Side-chain substitutions in a nanobody designed against nuclear receptor 2C2-associated protein

The target was nuclear receptor 2C2-associated protein, with the sequence: MPEAPLICSETASRVSSVLHRDAKQFGKKHMFDGSEETCWSSDQGSSQWVTLEFPQTVQVSRLQLQFQGGFACRLCTLEGCRKGEELVKILDFYPDDVHALQSFPVQGATLDRLRITFARSTDFFGRIVVYHLSVLGEKL

The starting nanobody, numbered sequentially rather than by an antibody scheme, was: QVQLQESGGGLVQAGGSLRLSCVASGRSISGFDMVWFRQAPGKERKFVAAIWEEDTIYAESVKGRFTISRDNAKNTVHLQMNSLKPEDTAVYYCHSNQIGRPPQYWGKGTQVTVSS

Folding the sequences together gives this model.
């Protein structure tokens, strides 16, 4: 089965913070709107994350992330779980501090909910900026 | 479009002081990150100090000796450098980045030389 986008209108999302609490300008929806001109920006701080909850169980095979250079990170941790269970670590991955879309393979992770934690921000104030987040795989 | 111009570099004796300035044109620096980097010959560019709104952060090697500040009315960022050491010798670059508005901007640099 070919990989397909898993995020849809029924996918629930949450983020750690939004710059100045201005969801209109910097809110989480900008990661999923396909626009090169809009982005999610976290507030300053040491712990930034995104959670996604899918409407059905999925098998994740790849993540794609587009940061803004200077507001990226050097370490991401992917966690996942089935509905009603606690998040467990699946893998660490290591983005470059660049604006380009980056792709990260995931060896077949079955889950209903995931969290990506952004560590070691390349911004000295701890902010993370994401233009695009995709989760690719198979609906089960 | 933003242009950054550094000034205030020069030759100074160890233990001396210099004050660098970075004047921005094109847009107000209010709300931007303003950062000083430095590059010694044959080395990679290294972080020195950053200012965003009222918050500042310093590289460990300059903490307590250097002070970053800004004057939004003059669209200028300063780096006050005290107790200078020969290892502070470098070209100092002003850098600006704005969330949601790539690209980054760099000044041309100003040379600081600290003699022993």
């Amino acid at each position: 089965m070919p990989e397909a986008p898993l995020i849809c209108s029924e996918t629930a999302s949450r983020v750690s913070s939004v710059l100045h609490r201005d969801a209109k300008q910097f809110g989480k929806k900008h990661m999923f709107d396909g626009s090169e001109e809009t982005c999610w920006s976290s507030d300053q701080g040491s712990s930034q994350w995104v959670t996604l909850e899918f409407p059905q169980t999925v098998q994740v095979s790849r993540l794609q992330l587009q940061f803004q250079g200077g507001f990226a990170c050097r370490l991401c941790t992917l966690e996942g779980c089935r509905k009603g269970e606690e998040l467990v670590k699946i893998l660490d991955f290591y983005p470059d501090d660049v604006h380009a879309l980056q792709s990260f393979p995931v060896q077949g992770a079955t889950l209903d909910r995931l969290r990506i934690t952004f560590a070691r921000s390349t911004d000295f104030f701890g902010r993370i900026v994401v233009y695009h987040l995709s989760v690719l795989g198979e609906k089960l | 479009q933003v242009q950054l111009q550094e000034s205030g570099g020069g030759l100074v004796q160890a233990g001396g002081s210099l004050r660098l300035s970075c004047v921005a044109s094109g847009r107000s620096i209010s709300g931007f990150d303003m950062v000083w980097f430095r590059q010694a010959p044959g080395k990679e560019r290294k972080f020195v100090a950053a200012i965003w709104e009222e918050d500042t952060i310093y590289a460990e090697s300059v903490k307590g000796r250097f002070t970053i500040s800004r004057d939004n009315a003059k669209n200028t960022v300063h780096l006050q450098m005290n107790s200078l050491k020969p290892e502070d010798t470098a070209v100092y670059y002003c850098h600006s980045n704005q969330i949601g508005r790539p690209p980054q901007y760099w000044g041309k640099g100003t040379q600081v030389t600290v003699s022993s």

All structures and outcomes described here were predicted by computer, and none was measured in an experiment.

The first trial changed the binder's Thr56 to Val in CDR2 and Ile99 to Thr in CDR3. Thr56 only grazed the target's Phe125, whereas Ile99 lay against the target's Leu19, Phe26, Phe71, Arg127 and Val129. Were the binder to take on both substitutions, the predicted result would be a loss of binding. Val56 made no lasting contact, Thr99 no longer reached Leu19 or Phe26, and the binder's Asp33 lost touch with Phe71. A polar hydroxyl probably suited this largely hydrophobic pocket poorly, although the two substitutions were not separated. The starting sequence remained the working design.

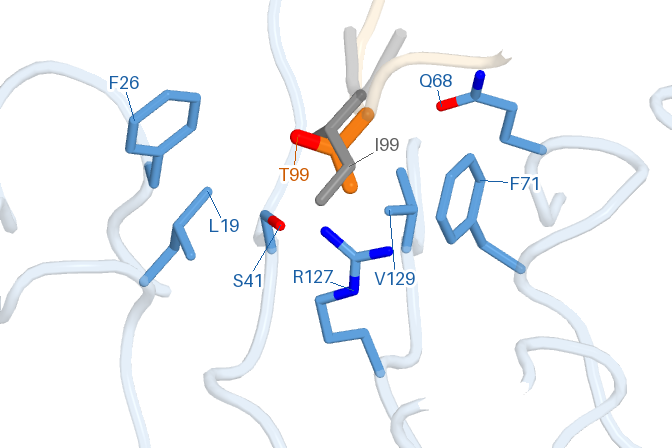
Ile99 to Thr among the target's Leu19, Phe26, Phe71, Arg127 and Val129, with the old side chain in gray, the new one in orange and target residues in blue. Throughout, dashed lines are the polar contacts of just the one model drawn; a bond that most other predictions lack is treated as absent in the text.

The second trial changed Asn97 to Ser and Ile99 to Leu, both in CDR3. Asn97 hydrogen-bonded to the target's Gln68 and the backbone of Gly69 and rested on Phe71, which also lined the pocket around Ile99. Following these substitutions, the binder was predicted to bind more weakly. Ser97 lost the hydrogen bonds and only brushed Phe71, and Leu99 missed Phe26, though the backbone of the binder's Arg101 gained a bond to Gln68. Serine may have been too short, or leucine branched in the wrong place. Neither was kept.

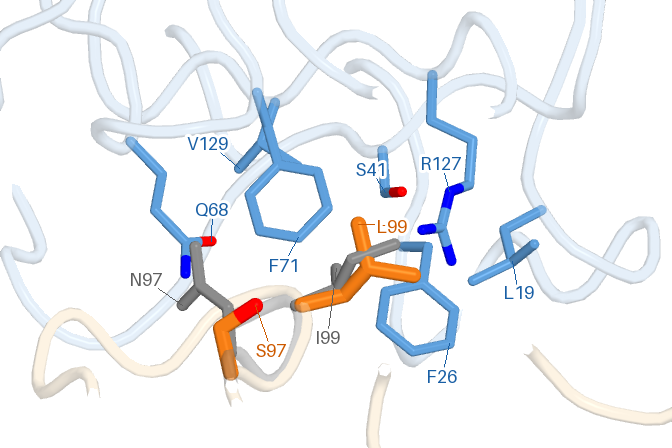
Asn97 to Ser and Ile99 to Leu, with the target's Phe26, Gln68 and Phe71.

Consider next Ile51 to Thr with Ile99 to Tyr. Ile51, in CDR2, had only marginal contact with the target's Phe125, while Ile99 occupied the hydrophobic pocket. The pair severely hurt predicted binding and was discarded. The binder could not be placed reliably on the target, so there were no new contacts to read. Tyrosine may have been too large for the pocket, or threonine may have unsettled CDR2.

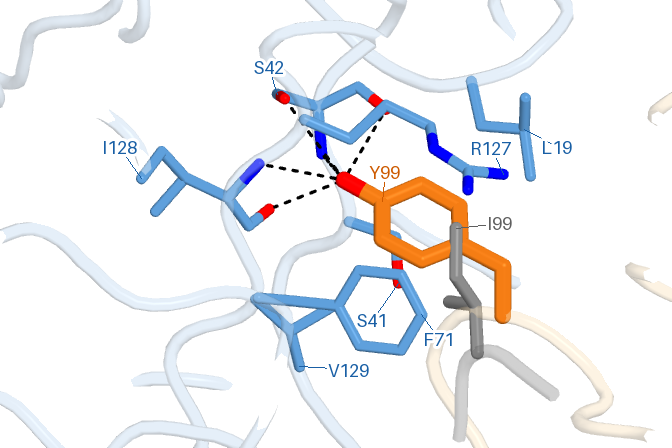
Ile99 to Tyr, with the target's Leu19, Phe71, Arg127 and Val129.

The fourth trial changed Trp52 to Asp in CDR2 and Gln104 to Leu in CDR3. Trp52 lay against the target's Phe125 and Arg127, and Gln104 skimmed Gly69 and Gly70. With these substitutions, the expected result would be a large loss of binding. Again no dependable complex emerged, and the working design stood. Losing tryptophan's broad ring, which can cover both aromatic and arginine side chains, was a plausible cause, but Leu104 may have contributed.

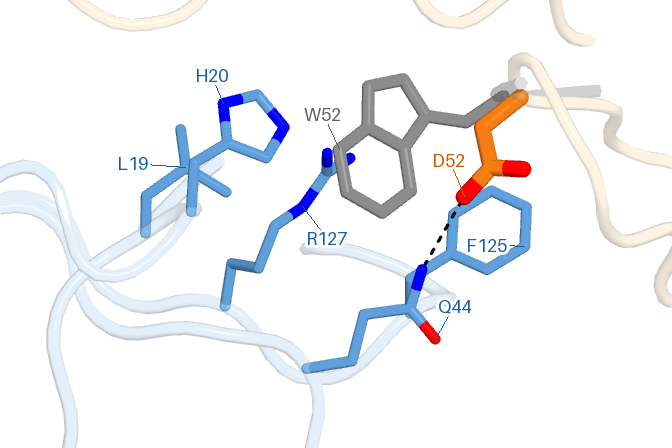
Trp52 to Asp, with the target's Phe125 and Arg127.

The fifth trial changed Asp33 to Thr in CDR1. Asp33 touched the target's Phe71 and formed a salt bridge with Arg127, but also sat near the like charge of Asp123. After this substitution, the binder was predicted to bind more strongly. Thr33 hydrogen-bonded to Arg127 and nestled against Phe125, and the binder's Pro102 gained contact with the target's His99. A neutral hydroxyl apparently kept a link to the arginine while relieving the repulsion, which outweighed the lost salt bridge. Thr33 entered the working design.

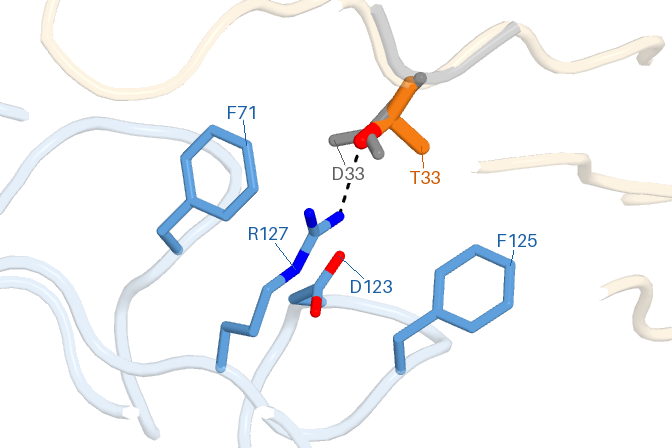
Asp33 to Thr, with the target's Phe71, Asp123, Phe125 and Arg127.

The sixth trial concerned Gly100 to Lys in CDR3, where the glycine backbone hydrogen-bonded to the target's Gln68 and Tyr131. It hurt predicted binding. Lys100 kept the Gln68 bond, bonded to the backbone of the target's Gln25 and touched Phe26 and Cys39, while the binder's Trp52 reached Gln44. However, the Tyr131 bond disappeared, the binder's Asn97 and Gln104 lost their bonds to the Gly69 backbone, and Pro102 left His99. Making room for a side chain seemed to displace the loop, and glycine was retained.

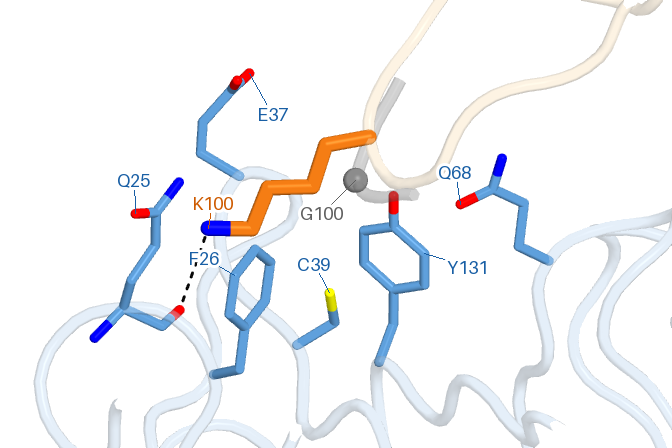
Gly100 to Lys, with the target's Gln25, Phe26, Cys39, Gln68 and Tyr131.

The seventh trial changed Ile51 to Phe and Ile99 to Gly. Ile51 still scarcely met the target's Phe125, and Ile99 now contacted Phe26, Phe71, Arg127 and Val129. Were the binder to adopt both, the modelled result would be a large loss of binding. No trustworthy arrangement of the two proteins was found, and the pair was dropped. Glycine would have left the pocket empty, although a bulky ring at position 51 could also have distorted the binder.

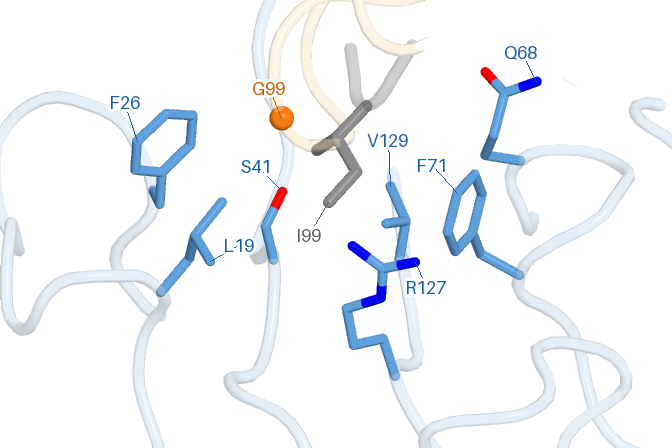
Ile99 to Gly, with the target's Phe26, Phe71, Arg127 and Val129.

The eighth trial changed Gln98 to Arg and Ile99 to Val. Gln98 bonded to the target's Gln68 through its backbone, beside Ile99 in the pocket. Following these substitutions, the binder was expected to bind more strongly. Arg98 kept the backbone bond, Val99 held the isoleucine's contacts and regained Leu19, and the binder's Trp52 met Gln44. Valine is branched like isoleucine but slightly smaller, and may have seated better, though this trial alone could not assign the credit. Both substitutions joined the working design.

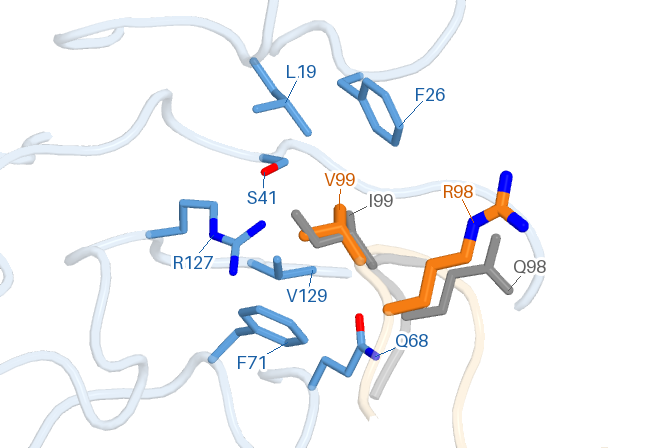
Gln98 to Arg and Ile99 to Val, with the target's Leu19, Phe26, Gln68, Phe71, Arg127 and Val129.

Next came Glu53 to Lys with Gly100 to Phe. Glu53, in CDR2, hydrogen-bonded to the target's His20, and the Gly100 backbone to Gln68 and Tyr131. The pair greatly hurt predicted binding. Lys53 hardly reached His20. Phe100 touched the target's Glu37 and Cys39 and kept the Gln68 bond, but lost the one to Tyr131, and the binder's Gln104 let go of Gly69. Both the removal of an acidic partner for the histidine and crowding of CDR3 could have been responsible. Neither substitution was kept.

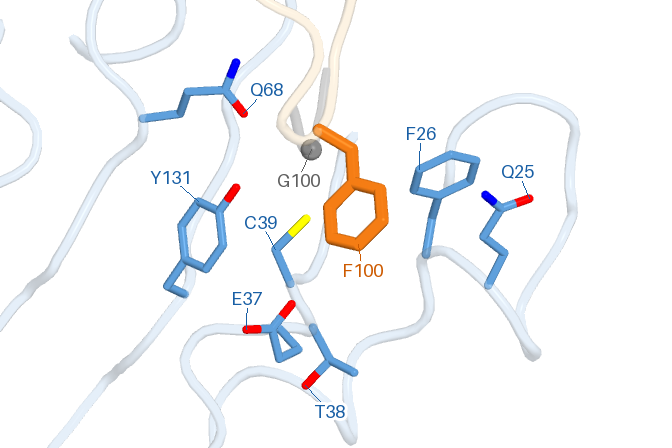
Gly100 to Phe, with the target's Glu37, Cys39, Gln68 and Tyr131.

The tenth trial changed Ile57 to Leu in CDR2, where isoleucine rested on the target's Phe124 and Phe125. With this substitution, the predicted result would be essentially no change in binding. Leu57 touched the same rings, suggesting that the branching of the side chain mattered little here. The working design kept Ile57.

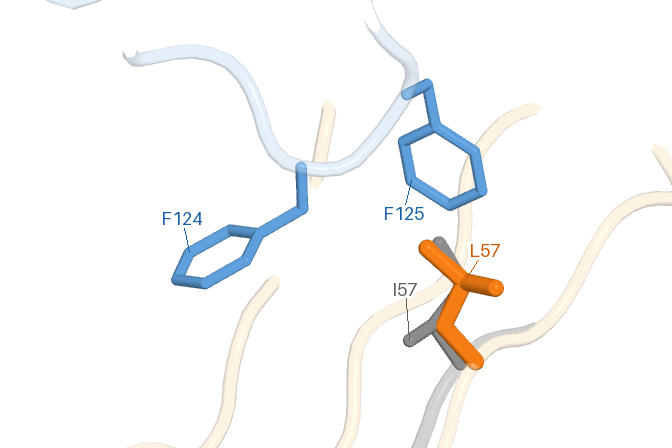
Ile57 to Leu, with the target's Phe124 and Phe125.

The eleventh trial returned to Gly100 to Lys, now alongside Arg98 and Val99. The glycine backbone still bonded to the target's Gln68 and Tyr131. Following the substitution, the binder was predicted to bind far more weakly. Lys100 touched Phe26 and Cys39 and kept the Gln68 bond but lost Tyr131, while the binder's Val99 exchanged contact with Arg127 for Ser41. A side chain at position 100 again appeared to shift the loop, and glycine stayed.

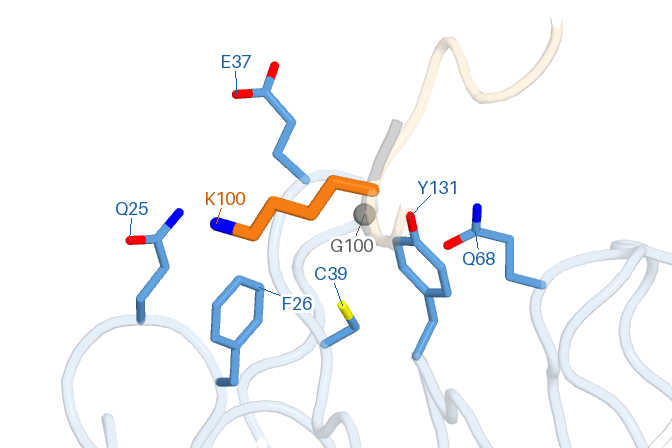
Gly100 to Lys, with the target's Phe26, Cys39, Gln68 and Tyr131.

Consider now Ile57 to Ser, which put a small polar residue where isoleucine met the target's Phe124 and Phe125. It left predicted binding about the same. Ser57 touched only Phe125, but the binder's Ala50 picked up Phe124, which may have compensated. The working design was unchanged.

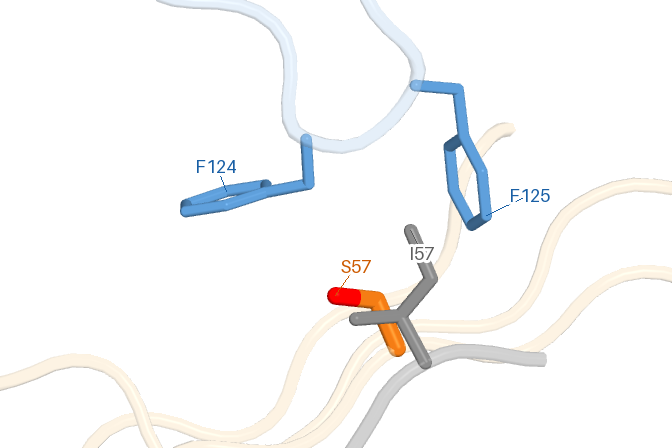
Ile57 to Ser, with the target's Phe124 and Phe125.

The thirteenth trial changed Asp55 to Leu in CDR2 and Pro102 to Leu in CDR3. Asp55 hydrogen-bonded to the target's Gln44 and touched Phe125, and Pro102 lay against Gln68 and His99. Were the binder to take on both, the predicted result would be an improvement in binding. Leu55 gave up the hydrogen bond but leaned on Gln44 and Phe125, while Leu102 kept the proline's partners and extended to Tyr131. Added nonpolar surface beside aromatic rings probably helped, though the share of each leucine was unknown. Both entered the working design.

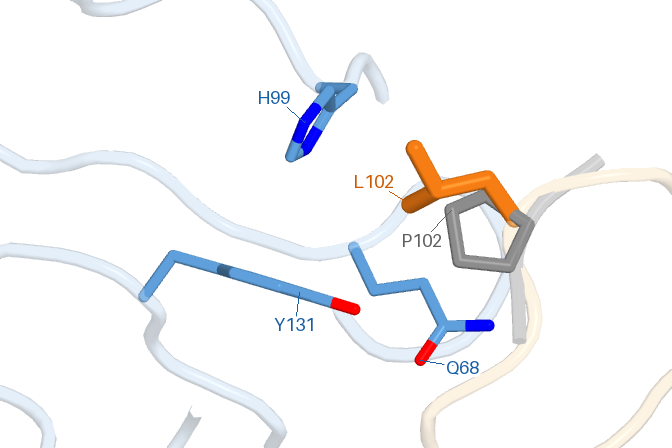
Pro102 to Leu, with the target's Gln68, His99 and Tyr131.

The fourteenth trial changed Ile57 to Val, with the isoleucine still spanning the target's Phe124 and Phe125. After this substitution, the binder was expected to bind about as strongly as before. Val57 retained only Phe125. As with serine, losing the contact with Phe124 from this position seemed to cost little. Ile57 remained.

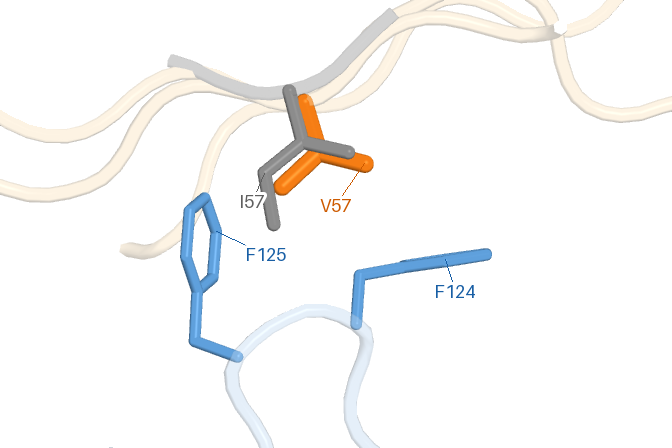
Ile57 to Val, with the target's Phe124 and Phe125.

The fifteenth trial concerned Arg98 to Gln, a return to the starting residue at a position that held the target's Gln68 through its backbone. It made no appreciable difference to predicted binding. Gln98 formed the same bond, which required no particular side chain. This suggested that Val99 had supplied the gain in the eighth trial. The working design kept Arg98.

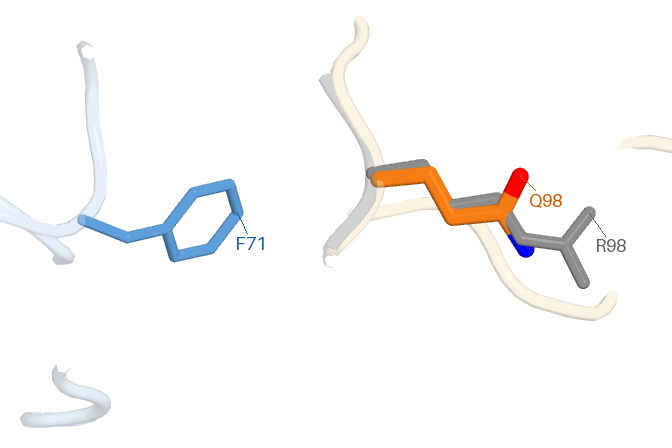
Arg98 to Gln, with the target's Phe71.

The sixteenth trial changed Ala50 to Pro and Ile57 to Leu, both in CDR2. Ala50 touched the target's Phe125, and Ile57 both Phe124 and Phe125. With these substitutions, the computed result would be a loss of binding. Each new residue touched both rings, but in CDR3 Val99 lost the target's Arg127, and Arg101 and Leu102 lost Gln68. Because Leu57 alone had been neutral earlier, proline was the likelier cause, perhaps by straining the backbone and shifting the binder. The pair was not kept.

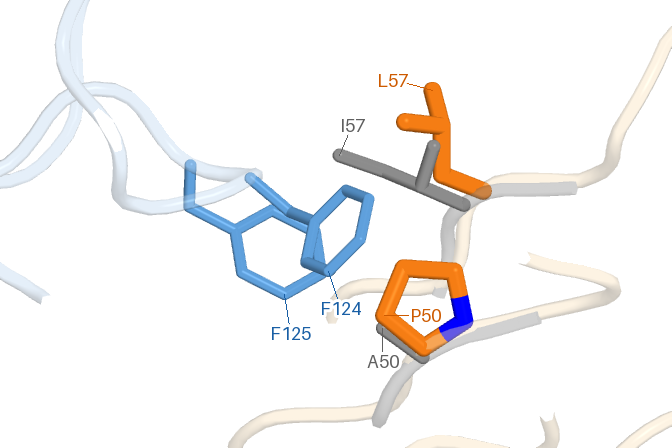
Ala50 to Pro and Ile57 to Leu, with the target's Phe124 and Phe125.

The seventeenth trial changed Leu102 to Tyr, where leucine contacted the target's Gln68, His99 and Tyr131. Following this substitution, the binder was predicted to bind more weakly. Tyr102 kept only a glancing contact with Gln68. The binder's Arg101 traded its bond to Gln68 for contacts with Tyr131 and the backbone of Glu36, and Val99 lost Arg127. The rigid ring apparently could not fit where leucine had, and the loop rearranged. Leu102 was retained.

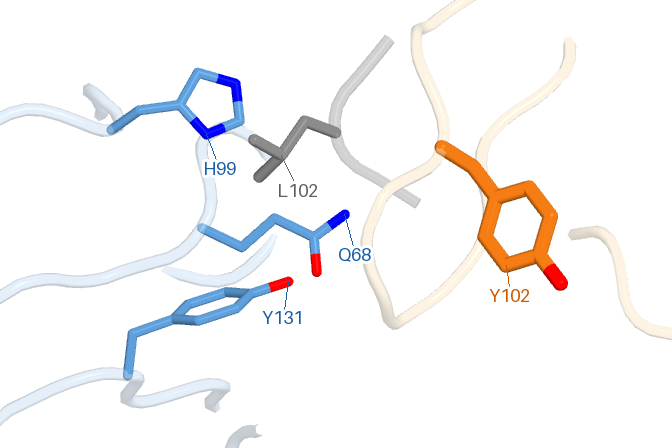
Leu102 to Tyr, with the target's Gln68, His99 and Tyr131.

The best design overall therefore carried Asp33 to Thr, Asp55 to Leu, Gln98 to Arg, Ile99 to Val and Pro102 to Leu. It was predicted to bind far better than the starting nanobody, with a confidently modelled interface.

Its sequence was: QVQLQESGGGLVQAGGSLRLSCVASGRSISGFTMVWFRQAPGKERKFVAAIWEELTIYAESVKGRFTISRDNAKNTVHLQMNSLKPEDTAVYYCHSNRVGRLPQYWGKGTQVTVSS

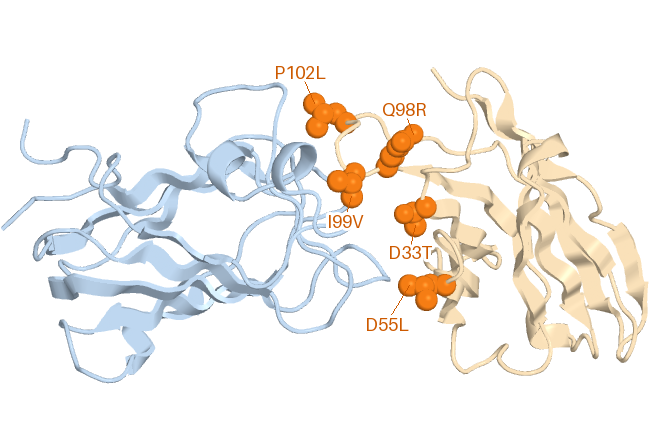
The whole final complex, with the target in pale blue, the binder in pale orange and side chains that differ from the start as orange spheres.

The predictions favored a binder that covered two largely hydrophobic sites. At the target's pocket of Leu19, Phe26, Phe71, Arg127 and Val129, they favored a compact, branched, nonpolar residue at binder position 99, with valine apparently best. Designs with threonine, leucine, tyrosine or glycine there fared worse, though each carried a second substitution. Around the target's Phe124 and Phe125, the favored surface combined the binder's Trp52, Ala50 and Leu55 with Val35, Phe37 and Phe47. A neutral hydrogen-bonding residue at position 33 suited the neighboring target charges of Arg127 and Asp123, and the binder's Glu53 supplied a partner for His20.

In CDR3, the predictions favored Asn97 against the target's Phe71, backbone bonds from positions 98, 100 and 101 to Gln68, and leucine at 102 against His99 and Tyr131. Positions 57 and 98 tolerated every single substitution tried. The features to avoid were an acid beside the target's Asp123, a bulky side chain in place of the binder's Gly100, tyrosine at 102 and probably proline at 50.